Designing a minibinder for integration host factor subunit alpha

A phenylalanine offers its flat, nonpolar ring from a strand of our target, bacterial integration host factor subunit alpha, part of a protein that bends DNA. The surrounding site mixes hydrophobic helices with lysines and arginines.

The target sequence: MTKAEIIARIYEKVGFSKKEATDVVEATFEVVKGCLENGEKVKISGFGNFVVNTKRPRKGRNPQTGEEIIIVGRKVLTFKPSHILKKSLNNISS

Our starting binder, 85 residues long: SRRLRQILLLETPLSMFYEVTKEEGEKKLARRARKILDDIDYMSIKEIIRSIRRLVRKARKKRVSKYVHMLIELMLGMIEYVEDQ

Co-folded model of the target and the binder:
């Protein structure tokens, strides 16, 4: 499945506009790219932000071999919903 | 690394799903998503994909908001994108 196909599924199946679907999908890929390269914050218009944090090294197991390993530290993305999104998600009809 | 890229591609929409379901009060879905996120570095890519597909199946049994529906499609699309890599 390509990026363009993901975008099409969102606006066709869910009913978001093509622009909204494009913005979300493109932002997702850009956040991953930024995290790998330099840790940039990426804003999804009206939706929220991703914040880059760092996970510490820790013990784990290799999922292929079962060997105990050190899971190296890595950058992780935390999504922070915008106030506008939070309001939409918490709306209660009376 | 390839593994890191794949984890980030899968984790990013899953974290959005977690935060949105938590904010909407979908406690079961949010807990299921949180568990995958907490365990993700101990899982193979295949295990992550299976867990996300299971989460999606649980979510589809509920009437969900358009935002959760969008994130379901984003998660599934990203799985297929990763599988094609």
């Amino acid at each position: 499945m390509t990026k363009a196909e993901i975008i099409a599924r969102i606006y066709e199946k869910v009913g978001f506009s093509k622009k909204e679907a494009t913005d979300v999908v493109e932002a997702t890929f850009e956040v991953v790219k930024g995290c790998l390269e330099n840790g940039e914050k990426v804003k999804i218009s009206g939706f929220g932000n991703f914040v880059v944090n760092t996970k510490r090294p820790r013990k784990g197991r290799n999922p292929q071999t079962g060997e105990e390993i050190i899971i190296v530290g890595r950058k992780v993305l935390t999504f922070k919903p915008s106030h506008i999104l939070k309001k939409s998600l918490n709306n209660i009809s009376s | 690394s390839r593994r890191l890229r794949q984890i980030l591609l899968l984790e990013t929409p899953l974290s959005m799903f977690y935060e949105v379901t938590k904010e909407e009060g979908e406690k079961k879905l949010a807990r299921r998503a949180r568990k995958i996120l907490d365990d993700i570095d101990y899982m193979s890519i295949k295990e992550i994909i299976r867990s996300i597909r299971r989460l999606v199946r649980k979510a589809r049994k509920k009437r969900v908001s358009k935002y959760v529906h969008m994130l379901i499609e984003l998660m599934l699309g990203m799985i297929e994108y990763v599988e094609d890599q």

The binder meets the target mainly through its first and fourth helices, with help from its second. All structures and binding outcomes here are computational estimates, and none has been measured. Mutations are always in the binder, and we compare each mutant with the working design, the best one so far.

What happens if we change leucine 9 to valine and tyrosine 42 to phenylalanine? The leucine, in the first helix, rests on target Phe29 and Val32, and the tyrosine, in the second, on target Gly60. The pair is predicted to destabilize the complex, so we leave it. The new ring adds target Pro63 and Ile71, but valine misses Phe29. Either the shorter reach or the lost hydroxyl could be responsible.

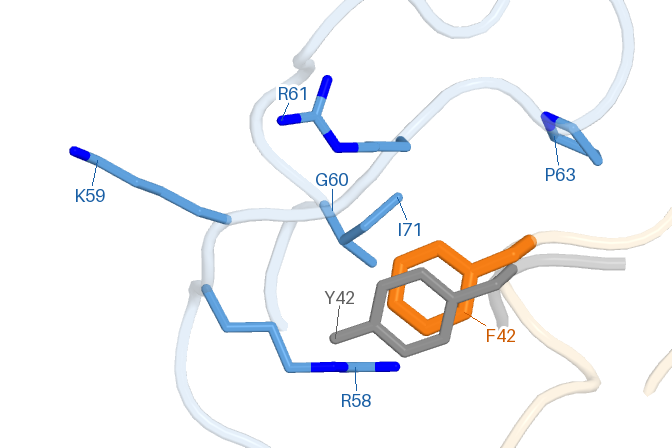
Tyrosine 42 to phenylalanine near target Gly60, Pro63 and Ile71, with the old side chain gray, the new one orange and target residues blue. These views use one predicted model apiece and draw its polar contacts as dashes; only those that persist from model to model count as bonds in the text.

How about threonine 12 to valine, methionine 16 to phenylalanine and tyrosine 67 to phenylalanine? In the first helix, the threonine touches target Thr28 and Phe50, and the methionine Phe50 and Phe79. The fourth-helix tyrosine lies among target Phe16, Phe47, Leu85, Ser88 and Leu89. The prediction hardly moves, and the working design stands. Valine trades target Phe50 for Val31 and Val32, position 16 keeps its partners, and position 67 loses Phe16 and Ser88. Gains and losses may cancel.

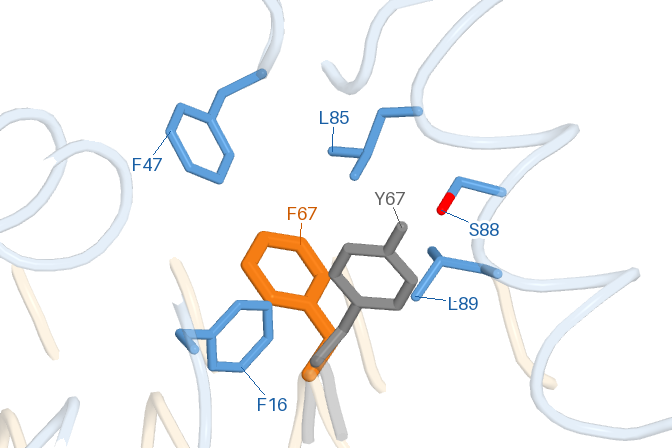
Tyrosine 67 to phenylalanine among target Phe16, Phe47, Leu85, Ser88 and Leu89.

What do we expect from serine 15 to glutamate with valine 20 to isoleucine, both in the first helix? The serine only grazes target Phe50, Leu77 and Phe79, while the valine meets Leu89. This mutant comes out ahead in the prediction and becomes the working design. Glutamate lies along target Leu77, Thr78 and Phe79 and hydrogen bonds to the Phe79 backbone, while isoleucine adds Phe79 and Leu85. Both larger side chains seem to fill unused space, though we cannot divide the credit.

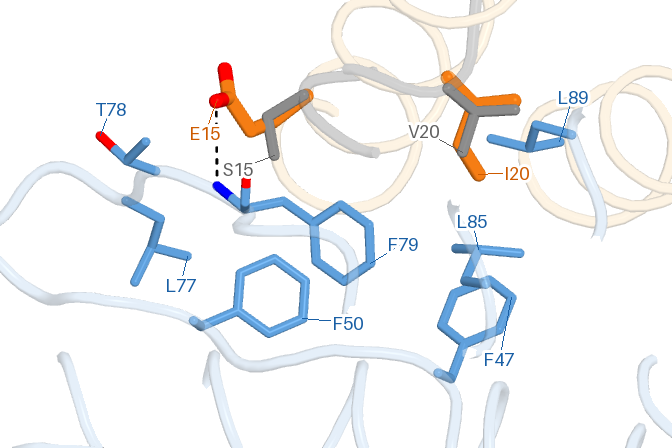
Serine 15 to glutamate and valine 20 to isoleucine, with target Leu77, Thr78, Phe79, Leu85 and Leu89.

What follows from leucine 4 to glycine and leucine 74 to proline? The former contacts target Leu36 and Arg74 from the first helix, the latter target Ile10 from the fourth. The mutant falls far behind in the prediction and has no reliable placement on the target. Flexible glycine and proline, which lacks a backbone hydrogen bond donor, probably disturb their helices.

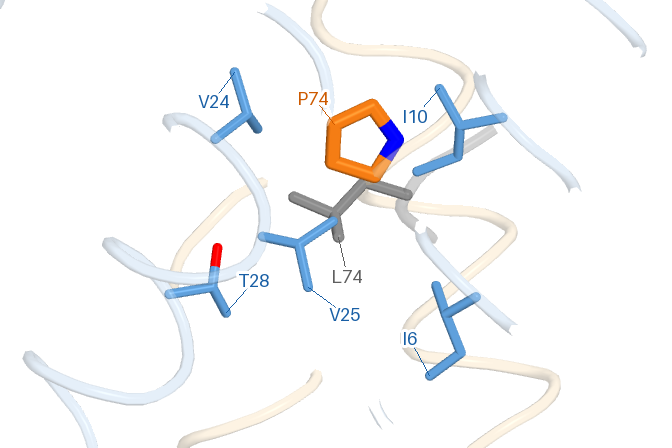
Leucine 74 to proline, with target Ile6, Ile10, Val24, Val25 and Thr28.

And isoleucine 7 to leucine, leucine 8 to glutamate and leucine 9 to arginine? The isoleucine brushes target Arg74, binder Leu8 sits against target Val32, Cys35 and Leu36, and binder Leu9 against Phe29 and Val32. Together these are predicted to destabilize the complex greatly. No dependable bound structure emerges, so contacts cannot tell us which mutation, or which combination, is responsible.

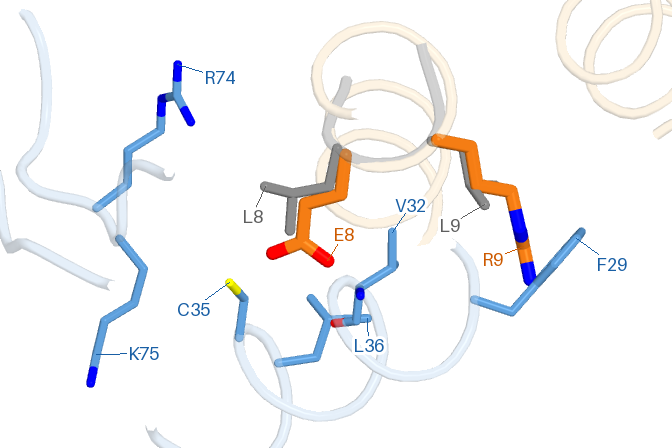
Leucine 8 to glutamate and leucine 9 to arginine, laid onto the earlier design's pose near target Phe29, Val32 and Leu36.

Where do leucine 8 to isoleucine and glutamate 80 to arginine take us? We have just met the leucine's partners; the glutamate, in the fourth helix, touches target Met1 and forms a salt bridge with target Arg9. We come out behind in the prediction. Isoleucine keeps the same partners, while arginine retains Met1 without the bridge. Reversing the charge near a positive residue is the likelier cause.

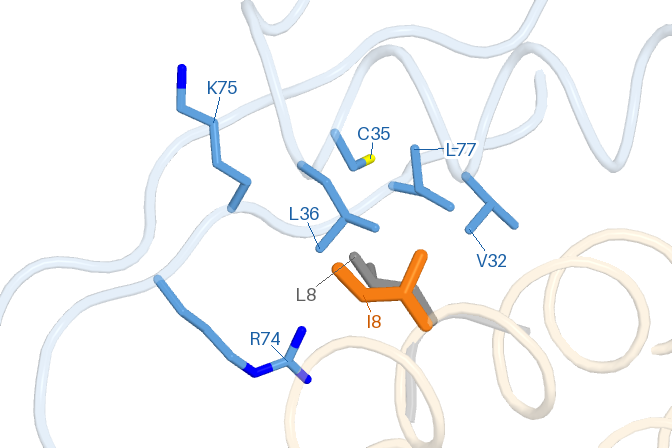
Leucine 8 to isoleucine beside target Val32, Cys35 and Leu36.

What if we change glutamate 11 to glutamine and tyrosine 81 to aspartate? The first-helix glutamate pairs with target Arg74, and the fourth-helix tyrosine leans on target Phe29. The predicted complex is less stable. Glutamine hydrogen bonds to Arg74 and touches target Leu77, but aspartate leaves Phe29 and merely skims Met1. Giving up a charge pair and an aromatic contact plausibly accounts for this.

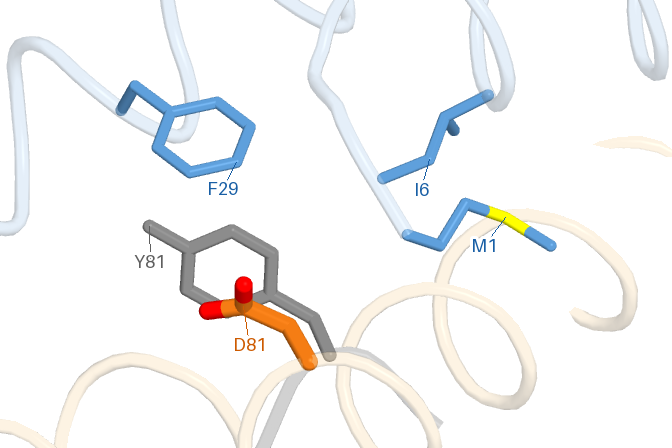
Tyrosine 81 to aspartate, with target Met1, Ile6 and Phe29.

How does isoleucine 20 to glutamate fare alongside tyrosine 42 to phenylalanine? The isoleucine nestles among target Phe79, Leu85 and Leu89, and the tyrosine now touches target Gly60, Arg61, Pro63, Ile69 and Ile71. The prediction puts this mutant far behind. Glutamate abandons the hydrophobic patch for a salt bridge with target Lys86, and phenylalanine keeps only Gly60 and Ile71. The bridge seems a poor substitute for nonpolar packing, although both mutations may contribute.

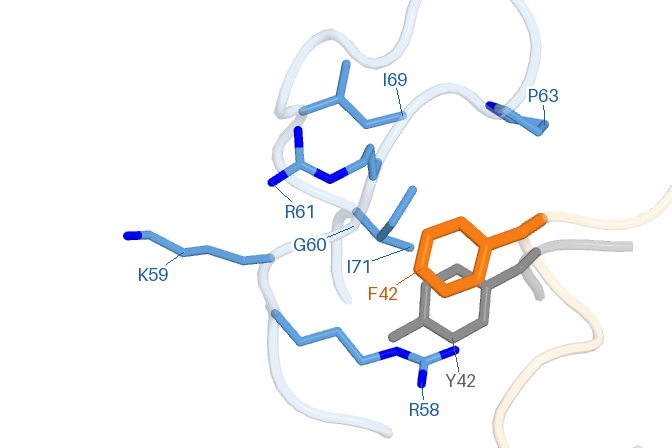
Tyrosine 42 to phenylalanine, with target Gly60, Arg61, Pro63, Ile69 and Ile71.

What about glutamate 24 to methionine and glutamate 26 to arginine? The first touches target Leu89 from the end of the first helix; the second sits in a loop with no lasting target contact. The pair is predicted to stabilize the complex, and we carry both forward. Methionine still meets Leu89, and arginine finds no steady partner. A nonpolar neighbor may suit that leucine better, but the contacts do not really explain the gain.

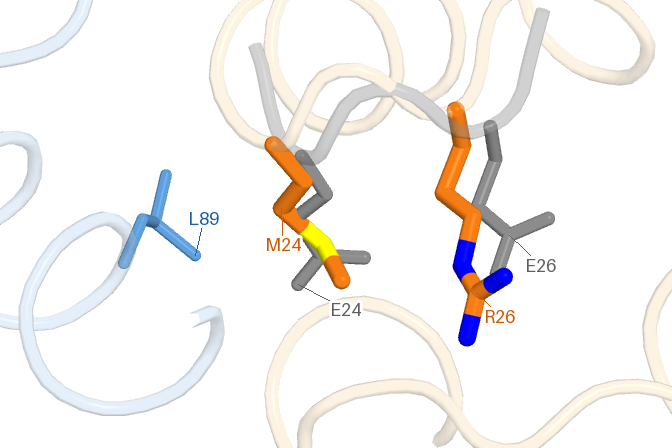
Glutamate 24 to methionine and glutamate 26 to arginine, with target Leu89.

Suppose isoleucine 20 to glutamate comes with glutamate 73 to asparagine: what then? The isoleucine's patch now includes target Phe47, and the fourth-helix glutamate bridges to target Arg9 and Lys13. A large destabilization is predicted. Position 20 again turns to target Lys86, while asparagine hydrogen bonds to Arg9 and touches Val14, without salt bridges. Since both mutants with glutamate at 20 suffer heavily, we suspect the lost hydrophobic packing.

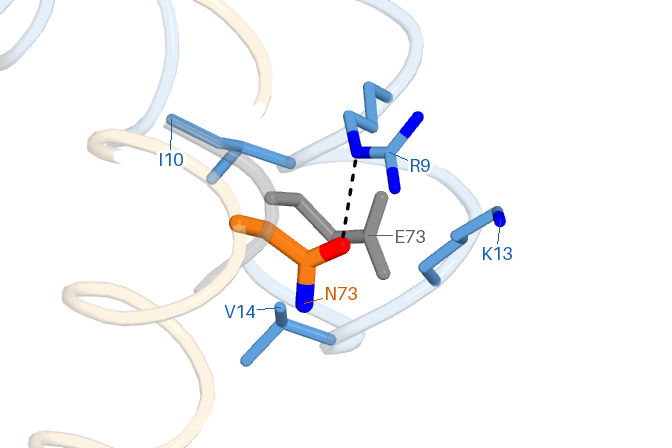
Glutamate 73 to asparagine near target Arg9, Lys13 and Val14.

What would methionine 70 to valine and aspartate 84 to valine do in the fourth helix? The methionine reaches target Ile10, Phe16, Val24 and Phe47, and the aspartate hydrogen bonds to the backbone of target Met1. They come out behind in the prediction. Binder Val70 gains target Val14 but loses Val24 and Phe47, and binder Val84 cannot make the hydrogen bond. Reach may matter at one position and polarity at the other.

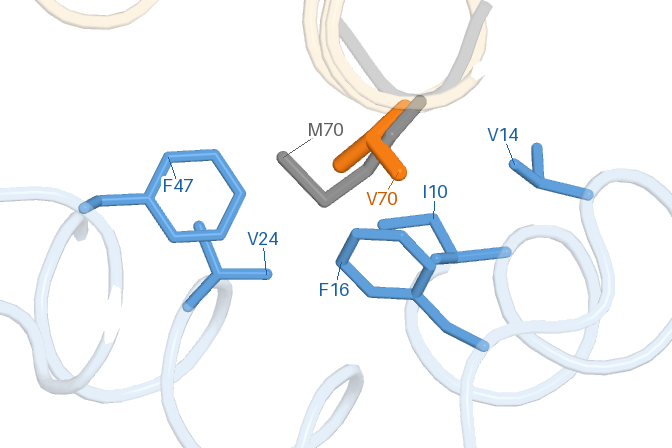
Methionine 70 to valine among target Ile10, Val14, Phe16, Val24 and Phe47.

Which way do glutamate 73 to tyrosine and methionine 78 to leucine move us? The glutamate pairs with target Arg9 and Lys13, and the methionine, further along the same helix, meets target Phe29. The prediction is about level, so we adopt neither. Tyrosine lies against target Lys13 and Val14, and leucine adds Ile6. New packing perhaps offsets the missing salt bridges.

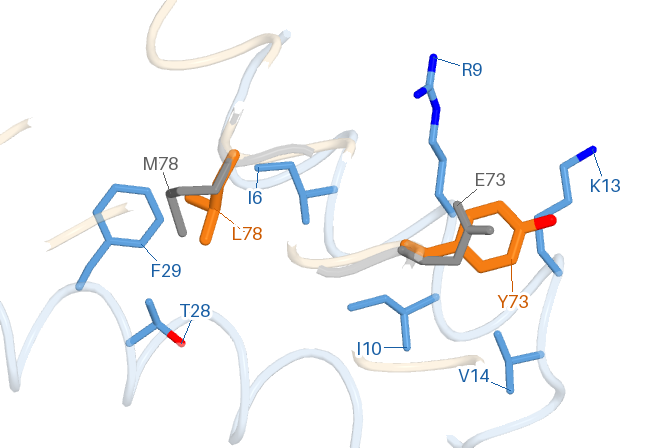
Glutamate 73 to tyrosine and methionine 78 to leucine, with target Ile6, Arg9, Lys13, Val14 and Phe29.

What of leucine 74 to glutamine with aspartate 84 to asparagine? The leucine now sits loosely by target Ile6, Ile10, Val24, Val25 and Thr28, and the aspartate holds the Met1 backbone. These mutations are predicted to destabilize the complex. Glutamine contacts Ile10 and hydrogen bonds to Thr28, while asparagine loses the bond to Met1. That loss, or burying an amide among mostly nonpolar groups, may outweigh the new bond.

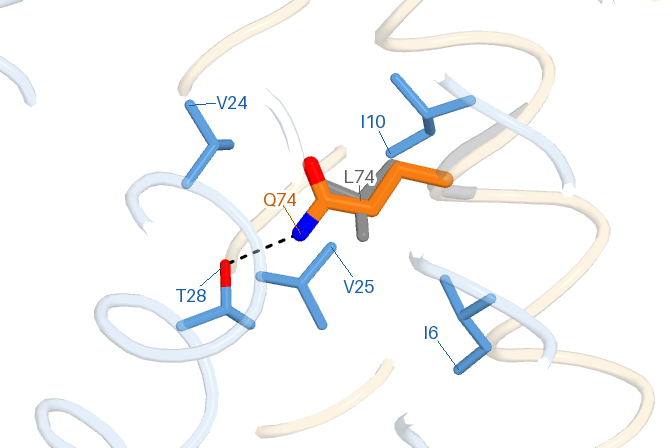
Leucine 74 to glutamine, with target Ile6, Ile10, Val24, Val25 and Thr28.

How do leucine 9 to methionine and glutamate 73 to lysine compare? The leucine touches target Phe29 and Val32, and the glutamate target Arg9 and Lys13. This mutant trails in the prediction. Methionine keeps only Val32, and lysine only a contact with Lys13. Facing positive residues with another positive charge is probably unfavorable, though losing Phe29 may also count.

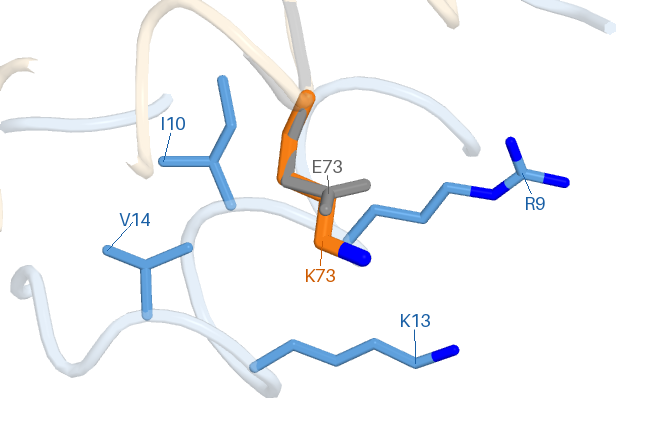
Glutamate 73 to lysine near target Arg9, Lys13 and Val14.

What happens with leucine 8 to glutamate, leucine 9 to arginine and threonine 12 to valine? The leucines cover target Phe29, Val32, Cys35 and Leu36, and the threonine meets target Thr28, Phe50 and Leu77. The combination comes out ahead in the prediction and becomes the working design. Glutamate still rests on Val32 and Leu36, arginine just brushes Val32, and valine contacts Thr28, Val31 and Phe50. Binder Arg5 also gains a salt bridge with target Glu37, which may help along with the valine's nonpolar fit. Recall that the same charged pair fares very poorly beside leucine at 7, and that valine at 12 also appears in a level mutant. The effect seems to depend on the combination.

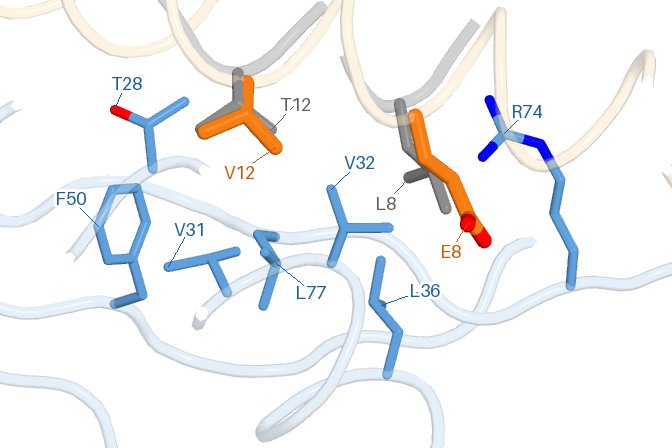
Threonine 12 to valine and leucine 8 to glutamate, with target Thr28, Val31, Val32, Leu36 and Phe50.

What should we expect from glutamate 23 to aspartate and lysine 66 to tyrosine? The first-helix glutamate lies along target Lys86 and Leu89 and hydrogen bonds to Asn90; the fourth-helix lysine touches target Phe16. The pair is predicted to destabilize the complex severely. Tyrosine adds target Val14, but aspartate retains only Lys86. Being a carbon shorter probably costs it the other contacts, though the bulky tyrosine may share the blame.

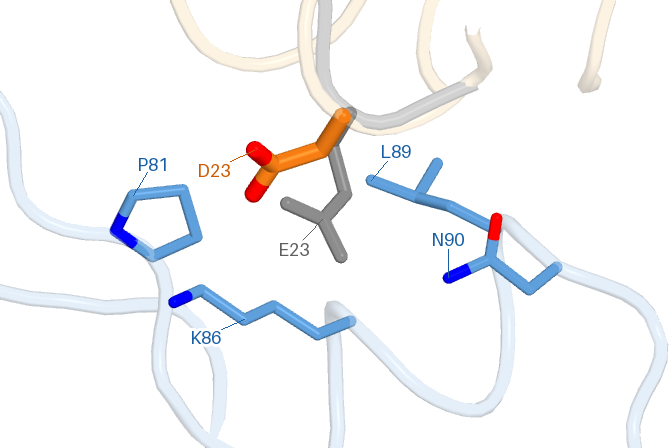
Glutamate 23 to aspartate near target Lys86, Leu89 and Asn90.

And glutamate 15 to tyrosine with tyrosine 67 to arginine? The glutamate touches target Thr78 and bonds to the Phe79 backbone, while the tyrosine sits among target Phe16, Phe47, Leu85, Ser88 and Leu89. This mutant lands far behind in the prediction, with no trustworthy bound arrangement. We can only infer that it sacrifices the backbone bond or forces a charge into a hydrophobic pocket.

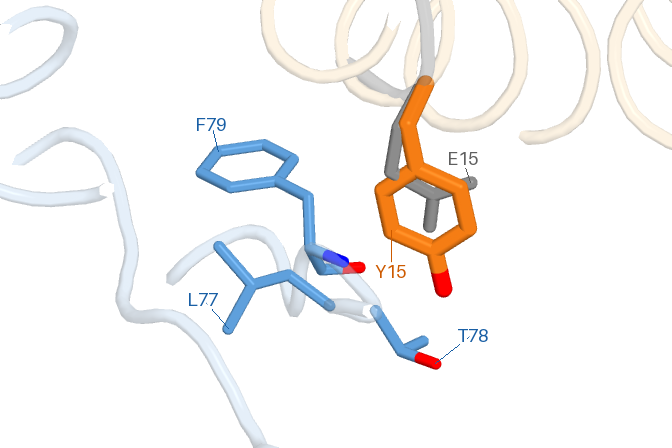
Glutamate 15 to tyrosine, laid onto the earlier design's pose beside target Leu77, Thr78 and Phe79.

The best design therefore carries Glu8, Arg9, Val12, Glu15, Ile20, Met24 and Arg26. It comes out far ahead of the start in the prediction, with a confidently modelled interface.

Its sequence: SRRLRQIERLEVPLEMFYEITKEMGRKKLARRARKILDDIDYMSIKEIIRSIRRLVRKARKKRVSKYVHMLIELMLGMIEYVEDQ

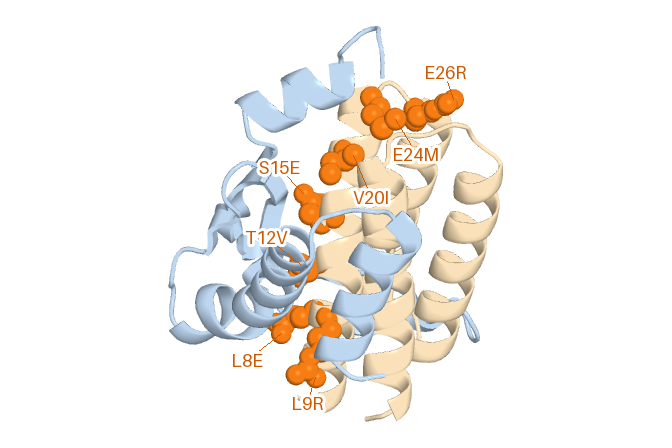
The whole final complex, with the target pale blue, the binder pale orange and side chains that differ from the start as orange spheres.

So what does this target want? Along the binder's first helix, the predictions favor glutamate at 15 for the backbone of target Phe79, nonpolar side chains at 16, 20 and 24 for the surface around target Phe79 and Leu89, and glutamate's reach at 23 for target Asn90. They favor valine at 12 together with charges at 8 and 9 as a set. Along the fourth helix, they favor aromatic rings at 67 and 81, a long hydrophobic side chain at 70, leucine at 74 and aspartate at 84. Acidic binder residues at 11, 41, 73 and 80 complement the target's lysines and arginines.

The predictions argue against charge at 20 or 67, positive residues at 73 or 80, shorter side chains at 23 or 70, and glycine or proline within the contacting helices. Because every mutant combines mutations, each preference for a single position remains an inference.